Q: What are the two sequences?

A: The target is a cullin neddylation domain-containing protein from Digenea, possibly just one domain of it: MPLTPENQVQSITVKESEPERQETRARADENRRYVIEATIVRVMKARKTLGHGQLVVEVIEQLKSRFVPTPVMIKQRIESLIEREFLARMEDDRRVYRYLA

The starting binder is a nanobody, numbered sequentially along its chain rather than by an antibody scheme: QVQLVESGGGLVQAGGSLRLSCAASRSIFGADYMGWYRQAPGKQRELVADISDDESTKYADSVKGRFTIARDNAKNTAYLQMNSLKPEDTAVYYCNAYFMDLGGLDLWGQGTQVTVSS

Structure prediction before any mutation:
């Protein structure tokens, strides 16, 4: 192995490549999405029905010691849970969710 | 900063029609719903109709087939066409805009009186 040139430093240096850094960020983002979804499900299991504004507040309160999710992230996870039929919008008020067993 | 202003209310005889308008003083980008609520004396405020940013609509059972909601995004305006009005439609009508991206923020108008005489 070459001992000293900068090319050897690049080839020897254990640095995250750009693809490896992107994978690490993708795993962290996936974990955050999972944690937000799990928190939404836990709140909704307990409440059975809950309005959007109250659900956002409760999710932020439960997660704030780990990371602070944005309202946009929470909305996106709620929409995903509705698509996957863990939640539904109430027929008489689309701003209120109900938990699906 | 952003205000919703209702217009088009008033006194009308039963069977008549009114068209309510709700204009925002600024662009309301990101409003998931614009809609109309009403409150009669001694009663709770109730949803009359709303319309989403993709123009899907929802109506209270009591107004289905008589009222039509529409949205003009270029004018930042929502409209409620009220046909076949009945005395029980008498209420103050409030415009609402709802923002899920802001954690469930509501903007409310000041209300416009609709009175339907028999």
């Amino acid at each position: 192995m070459p001992l000293t040139p900068e090319n050897q430093v690049q080839s020897i240096t254990v640095k995250e490549s750009e693809p490896e850094r992107q994978e690490t960020r993708a795993r962290a983002d996936e974990n955050r999405r999972y944690v937000i979804e799990a928190t939404i499900v836990r709140v909704m299991k307990a409440r059975k029905t809950l309005g959007h504004g109250q659900l956002v507040v409760e999710v932020i309160e439960q997660l704030k010691s780990r990371f602070v999710p944005t309202p946009v992230m929470i909305k996106q996870r709620i929409e995903s849970l509705i698509e996957r039929e863990f939640l539904a919008r109430m027929e008489d008020d689309r701003r209120v969710y109900r938990y699906l067993a | 900063q952003v205000q919703l202003v209702e217009s088009g209310g008033g006194l009308v005889q039963a069977g008549g029609s009114l068209r309510l308008s709700c204009a925002a003083s600024r662009s309301i980008f990101g409003a998931d719903y614009m809609g109309w609520y009403r409150q009669a004396p001694g009663k709770q405020r109730e949803l009359v109709a709303d319309i989403s940013d993709d123009e899907s609509t929802k109506y209270a059972d009591s107004v289905k087939g008589r009222f039509t909601i529409a949205r003009d995004n270029a004018k930042n305006t929502a409209y409620l066409q009220m046909n076949s009005l009945k005395p029980e439609d008498t209420a103050v009508y409030y415009c609402n805009a709802y923002f899920m991206d802001l954690g469930g923020l509501d903007l409310w108008g000041q209300g416009t009186q609709v009175t339907v005489s028999s």

Q: Where does the nanobody sit?

A: Every structure and binding effect described here is computed, with nothing measured. The site on the target spans helical residues His52, Gly53, Val56, Pro71, Val72, Lys75 and Glu79, strand residues Arg89 and Tyr97, and a loop of Glu91, Asp92, Asp93, Arg94 and Arg95.

At the start, binder Asp32 and Asp101 form salt bridges with target Lys75, Asp50 with Arg94, and Asp106 with Arg95. Each trial modifies the best design so far, called the template.

Q: The first trial makes Y98N and G104R, both in CDR3. What happens?

A: Predicted affinity falls. In the template, binder Tyr98 rests against target Arg95 and Gly104 grazes His52. The variant has no reliable pose, so its contacts are unknown. Losing the ring could hurt, as could bringing an arginine to a site rich in positive charge.

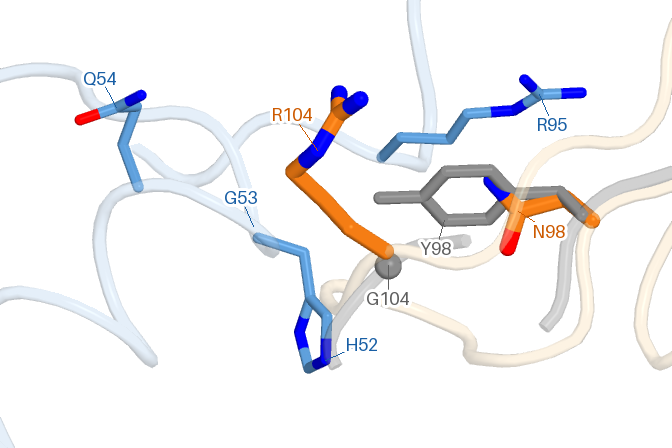
Y98N and G104R on the template's pose near target His52, Gly53, Gln54 and Arg95, with old side chains gray, new ones orange and target residues blue. These views use one predicted model apiece and draw its polar contacts as dashes; only those that persist from model to model count as bonds in the text.

Q: What about Y33F in CDR1 with K58L in CDR2?

A: This pair outperforms in silico and becomes the template. Binder Phe33 lies against target Arg94 and Arg95 as the tyrosine did, so the hydroxyl seems dispensable. Lys58 only skimmed the target loop, whereas Leu58 settles against Asp92 and Arg94. Replacing a positive charge near Arg94 with a nonpolar surface may help, though neither change is tested alone.

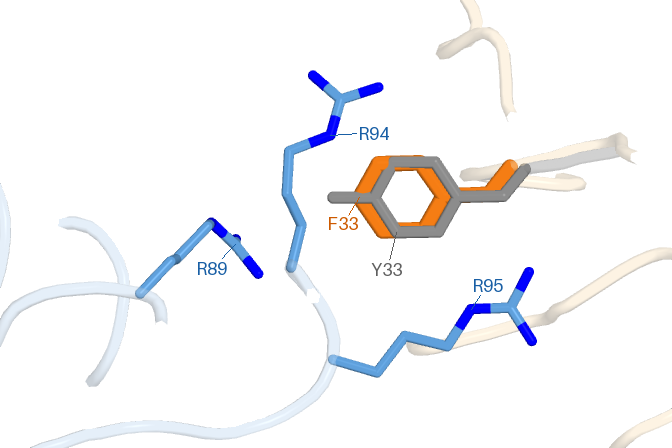
Y33F with target Arg89, Arg94 and Arg95.

Q: And F33W with N96Y, at the base of CDR3?

A: The variant ranks far worse. Binder Phe33 leans on target Arg94 and Arg95, and Asn96 hydrogen-bonds to Arg95. With both enlarged, no dependable pose emerges, perhaps because the rings crowd those arginines.

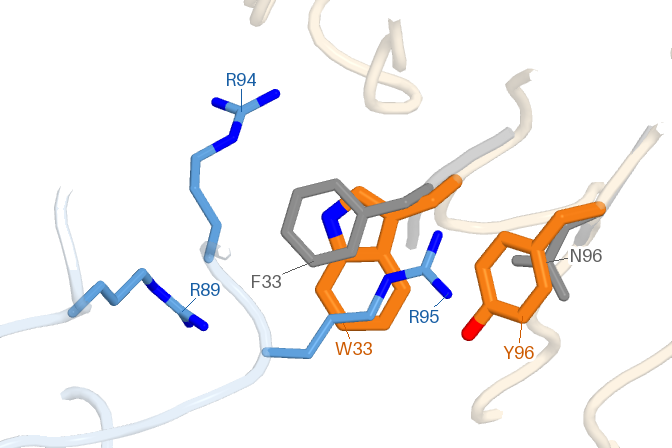
F33W and N96Y on the template's pose near target Arg89, Arg94 and Arg95.

Q: How do S52F in CDR2 and Y98A fare?

A: Predicted affinity is much lower. Binder Ser52 sits at the edge of target Arg94, while Tyr98 covers Arg95. The variant cannot be placed with confidence. Added bulk beside one arginine or lost packing on the other could be responsible.

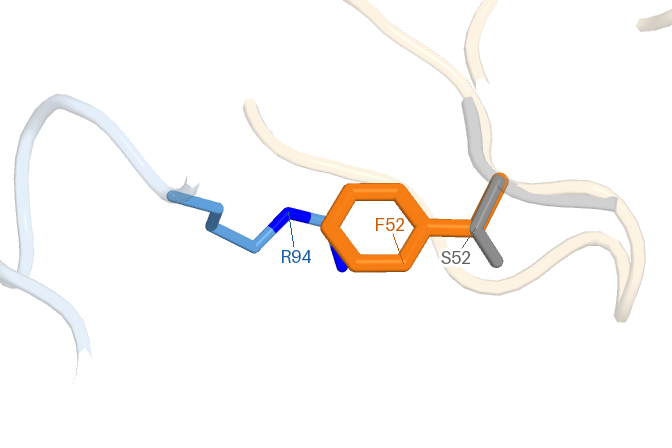
S52F on the template's pose beside target Arg94.

Q: What do I51D and L58H do in CDR2?

A: They are predicted to diminish binding sharply, and the pose becomes uncertain. Histidine replaces the binder leucine that lies against target Asp92 and Arg94. Ile51 hardly meets Arg94, but this position usually faces a nanobody's core, where a charge could unsettle the fold.

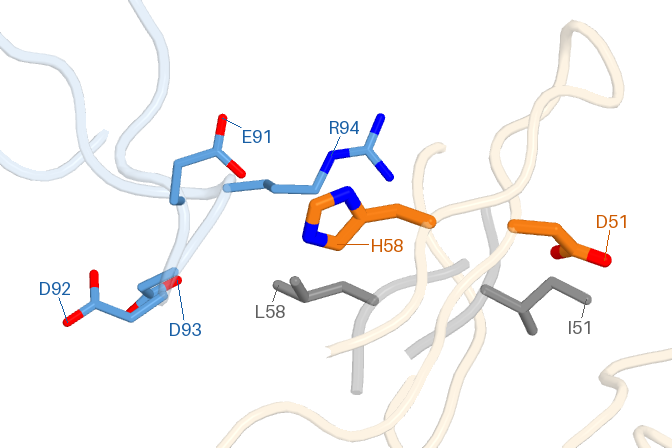
L58H and I51D with target Glu91, Asp92, Asp93 and Arg94.

Q: And I51L with L58S at the same positions?

A: That variant underperforms in silico. Binder Leu51 brushes target Arg94 much as isoleucine did. Ser58 still meets Arg94 but loses the contact with Asp92, which suggests that the shorter side chain covers too little of the loop.

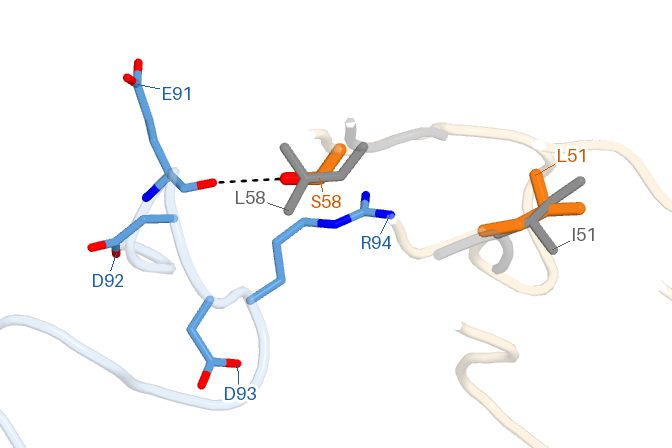
L58S and I51L with target Glu91, Asp92, Asp93 and Arg94.

Q: What does D101H do on its own in CDR3?

A: It lowers predicted affinity. Binder Asp101 sits against target Val72 and forms a salt bridge with Lys75. His101 only grazes those residues and Pro71, apparently giving up the charge pair without supplying anything in return.

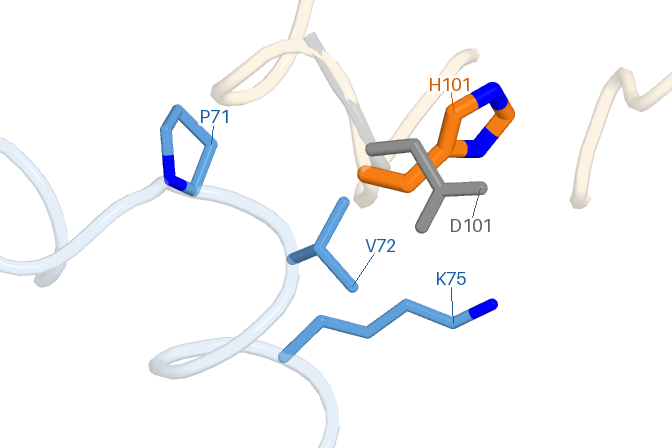
D101H with target Pro71, Val72 and Lys75.

Q: What about L58F alone?

A: Predicted affinity falls steeply. Binder Leu58 fits against target Asp92 and Arg94, while the phenylalanine variant finds no convincing pose. Both side chains are hydrophobic, so shape probably matters: a broad, rigid ring may not fit where a branched chain does.

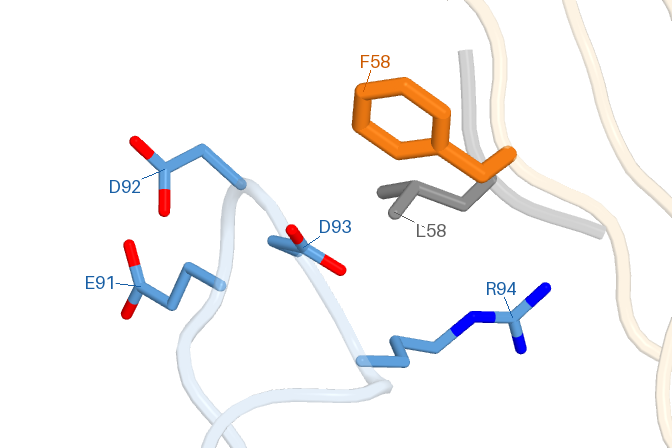
L58F with target Glu91, Asp92, Asp93 and Arg94.

Q: How does M100E in CDR3 turn out?

A: Predicted affinity rises, and this becomes the template. Like the methionine, binder Glu100 lies along target His52 and Lys75, but it adds a salt bridge to Arg89 and a hydrogen bond to Tyr97. These gains seem to outweigh its closeness to the like charge of Glu79 and the loss of packing between binder Leu58 and target Arg94.

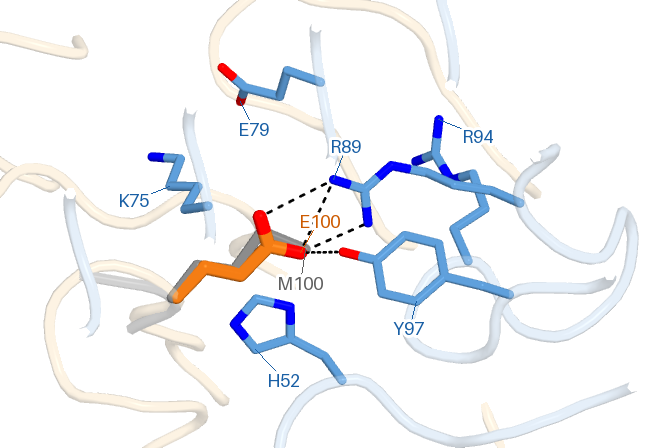
M100E with target His52, Lys75, Glu79, Arg89, Arg94 and Tyr97.

Q: And E100D?

A: It ranks far worse, with no trustworthy pose. Aspartate keeps the charge but is one carbon shorter. The likely lesson is reach: the binder's carboxylate has to extend past target His52 and Lys75 to meet Arg89 and Tyr97.

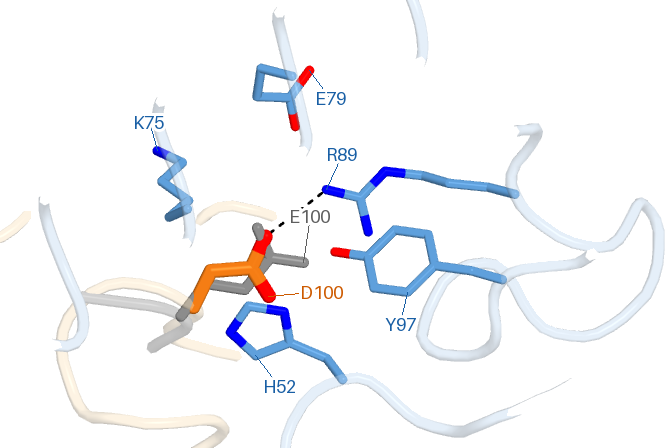
E100D with target His52, Lys75, Glu79, Arg89 and Tyr97.

Q: What comes of I51E with E100W?

A: The pair underperforms badly in silico, and its placement is unresolved. Tryptophan cannot reproduce binder Glu100's salt bridge to target Arg89. Position 51, barely in contact with Arg94, also receives a charge that may be buried. Either could account for the drop.

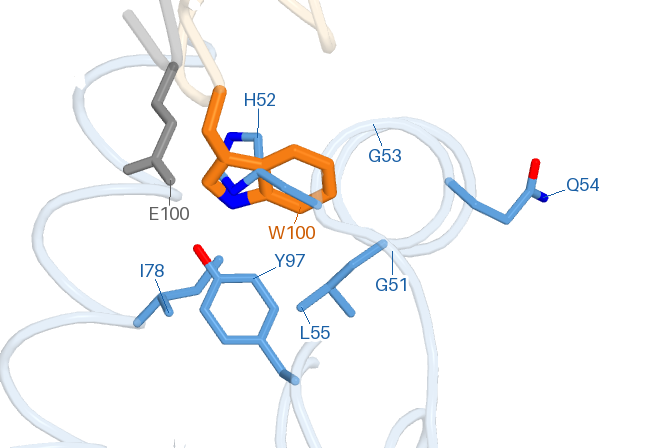
E100W on the template's pose among target Gly51, His52, Gly53, Gln54, Leu55, Ile78 and Tyr97.

Q: What about S56R in CDR2 with G103D in CDR3?

A: Predicted affinity is far lower. Binder Ser56 hydrogen-bonds to target Arg94, and Gly103 passes lightly by His52, Gly53 and Pro71. The variant has no settled pose. Arg56 might repel Arg94, and Asp103 might constrain a loop that relies on glycine's flexibility.

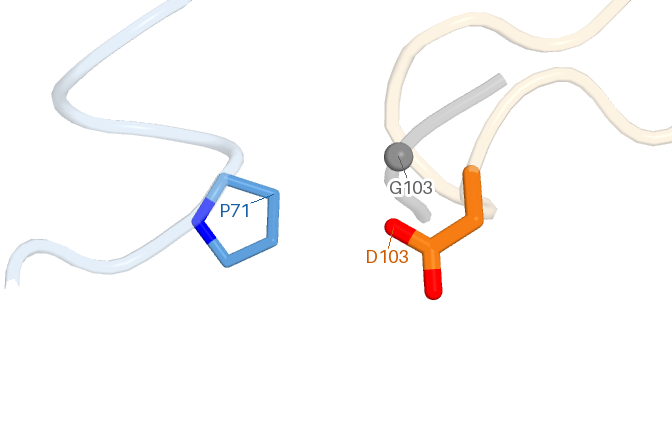
G103D beside target Pro71.

Q: How do Y98H and D101A fare together?

A: They are predicted to boost binding greatly, and both enter the template. Binder His98 keeps the contact with target Arg95 and adds one with His52. Ala101 gives up the Lys75 salt bridge and only skims Pro71, Val72 and Lys75.

Elsewhere, binder framework residue Tyr37 gains a hydrogen bond to target Asp93, Leu47 meets Asp92, and Asp50 packs against Arg94, while Asn96 loses its bond to Arg95. The nanobody may be seating differently. Neither change is isolated, but the aspartate at 101 is evidently not essential in this setting.

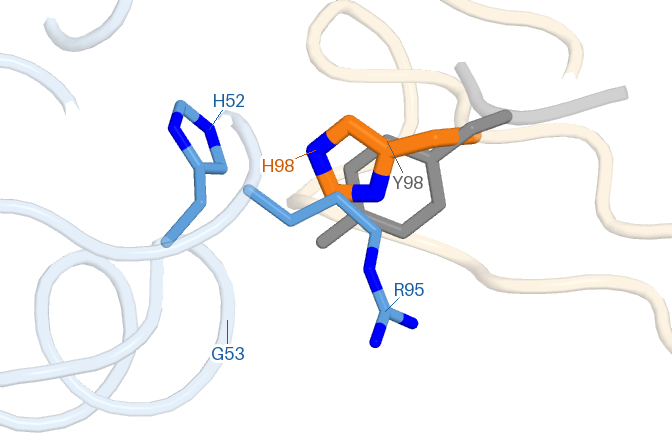
Y98H with target His52, Gly53 and Arg95.

Q: What do G103L and D106I do in CDR3?

A: The variant ranks much worse. Binder Leu103 gains packing on target Pro71, and Ile106 stays against Arg95 but loses the salt bridge. Glu100 picks up a backbone hydrogen bond to His52 and a salt bridge to Lys75, yet the recent contacts of Tyr37, Leu47 and Asp50 disappear. The gains seem a poor trade for a looser hold on the target loop.

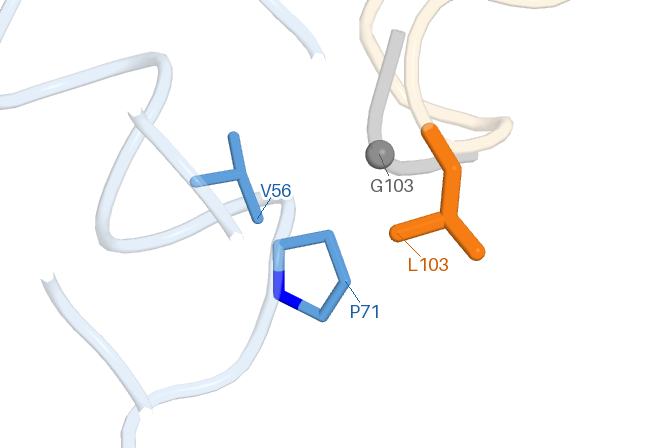
G103L with target Val56 and Pro71.

Q: And S52T with G104V?

A: Predicted affinity falls a long way. Binder Thr52 stays marginal to target Arg94, while Val104 presses on Gly53 and Val56. Glu100 gains a salt bridge to Lys75, and Asp32 escapes the like charge of Glu79. However, Asp50's packing and a Ser56 hydrogen bond, both with Arg94, are lost. Extra bulk may shift the binder away from that arginine.

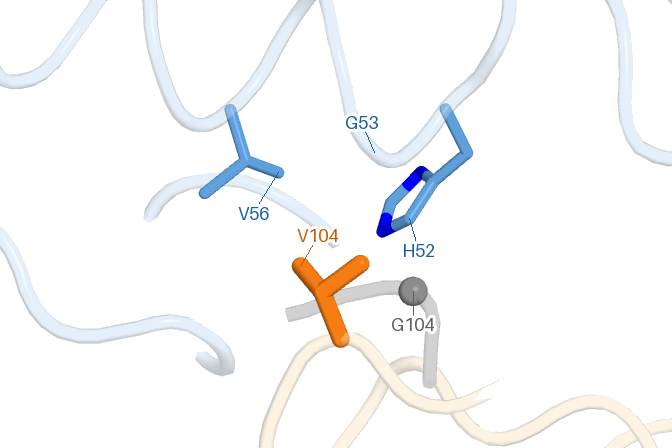
G104V with target His52, Gly53 and Val56.

Q: What happens with F33D and N96Y?

A: The combination strongly underperforms in silico, leaving the pose in doubt. Binder Phe33 by now lies against target Arg89 and Arg94, and an acid may be a poor substitute for that flat surface. Asn96 only brushes Arg95, but N96Y also appeared in an earlier steep drop, so it may be the cause instead.

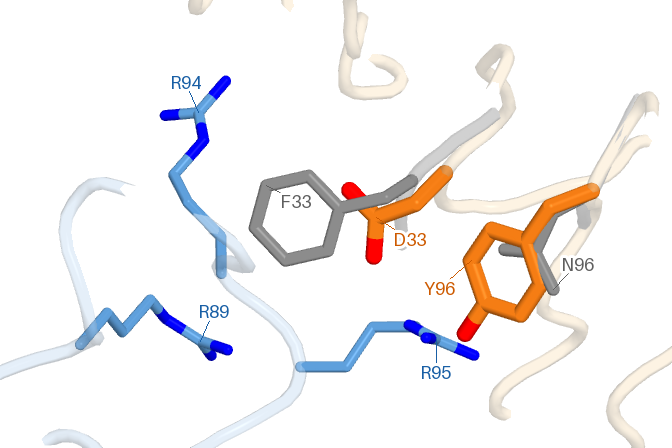
F33D and N96Y on the template's pose near target Arg89, Arg94 and Arg95.

Q: What about E100Y with D106W?

A: Predicted affinity is much lower, and no clear pose is found. The changes remove the binder acids that pair with target Arg89 and Arg95, respectively. Aromatic rings can stack on arginines, but here they apparently cannot replace those salt bridges.

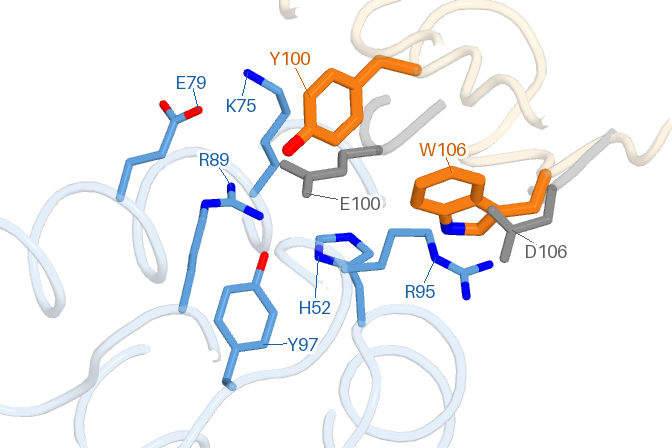
E100Y and D106W on the template's pose near target His52, Lys75, Glu79, Arg89, Arg95 and Tyr97.

Q: And F29A in CDR1 with S56D?

A: This pair ranks better and is carried forward. Binder Asp56 keeps the backbone hydrogen bond to target Arg94 and turns the serine's other hydrogen bond into a salt bridge, a plausible source of the gain. Position 29 has no steady target contact before or after, so the contacts leave its role unexplained.

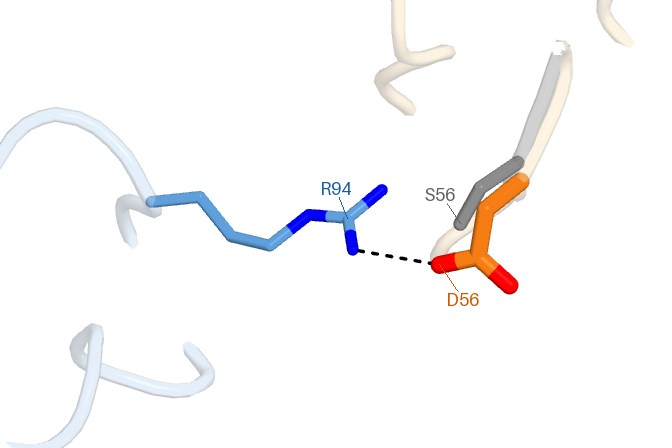
S56D with target Arg94.

Q: Which design is best overall?

A: That last one, which has a confidently predicted interface and ranks far better than the start. It carries F29A, Y33F, S56D, K58L, Y98H, M100E and D101A.

Its sequence is: QVQLVESGGGLVQAGGSLRLSCAASRSIAGADFMGWYRQAPGKQRELVADISDDEDTLYADSVKGRFTIARDNAKNTAYLQMNSLKPEDTAVYYCNAHFEALGGLDLWGQGTQVTVSS

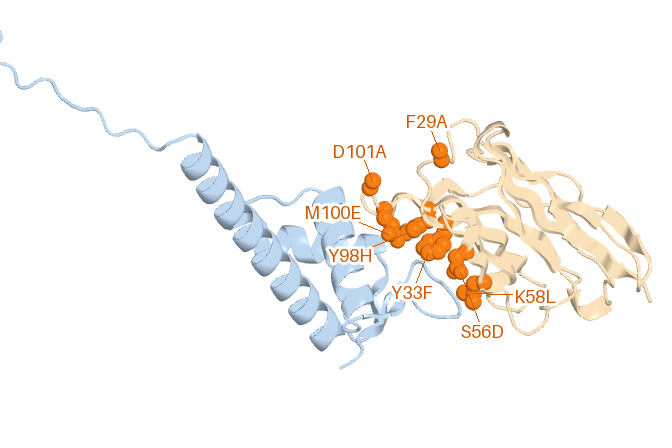
The final complex, with the target pale blue, the binder pale orange and side chains that differ from the start as orange spheres.

Q: What does this target want from a binder?

A: The predictions favor acids placed to meet its positive residues: binder Asp50 and Asp56 at target Arg94, Asp106 at Arg95, Asp32 at Lys75, and Glu100 at Arg89 and Tyr97. Length matters as well as charge, since aspartate at 100 fares far worse than glutamate.

Around those pairs, they favor moderately sized packing groups: binder Phe33 against target Arg89 and Arg94, Leu58 against Glu91 and Arg94, and His98 against His52 and Arg95. The framework contributes too, with Tyr37 hydrogen-bonding to Asp93 and Arg95, Leu47 meeting Asp92, and Trp108 meeting Arg95. Alanine serves at 101 when paired with His98.

They disfavor phenylalanine at 58. On the weaker evidence of paired changes, they also argue against acids at 51, large rings at 96, 100 or 106, added arginines at 56 or 104, and replacing Gly103 or Gly104. New contacts with the target's helices appear not to pay when the hold on the loop around Arg94 is weakened.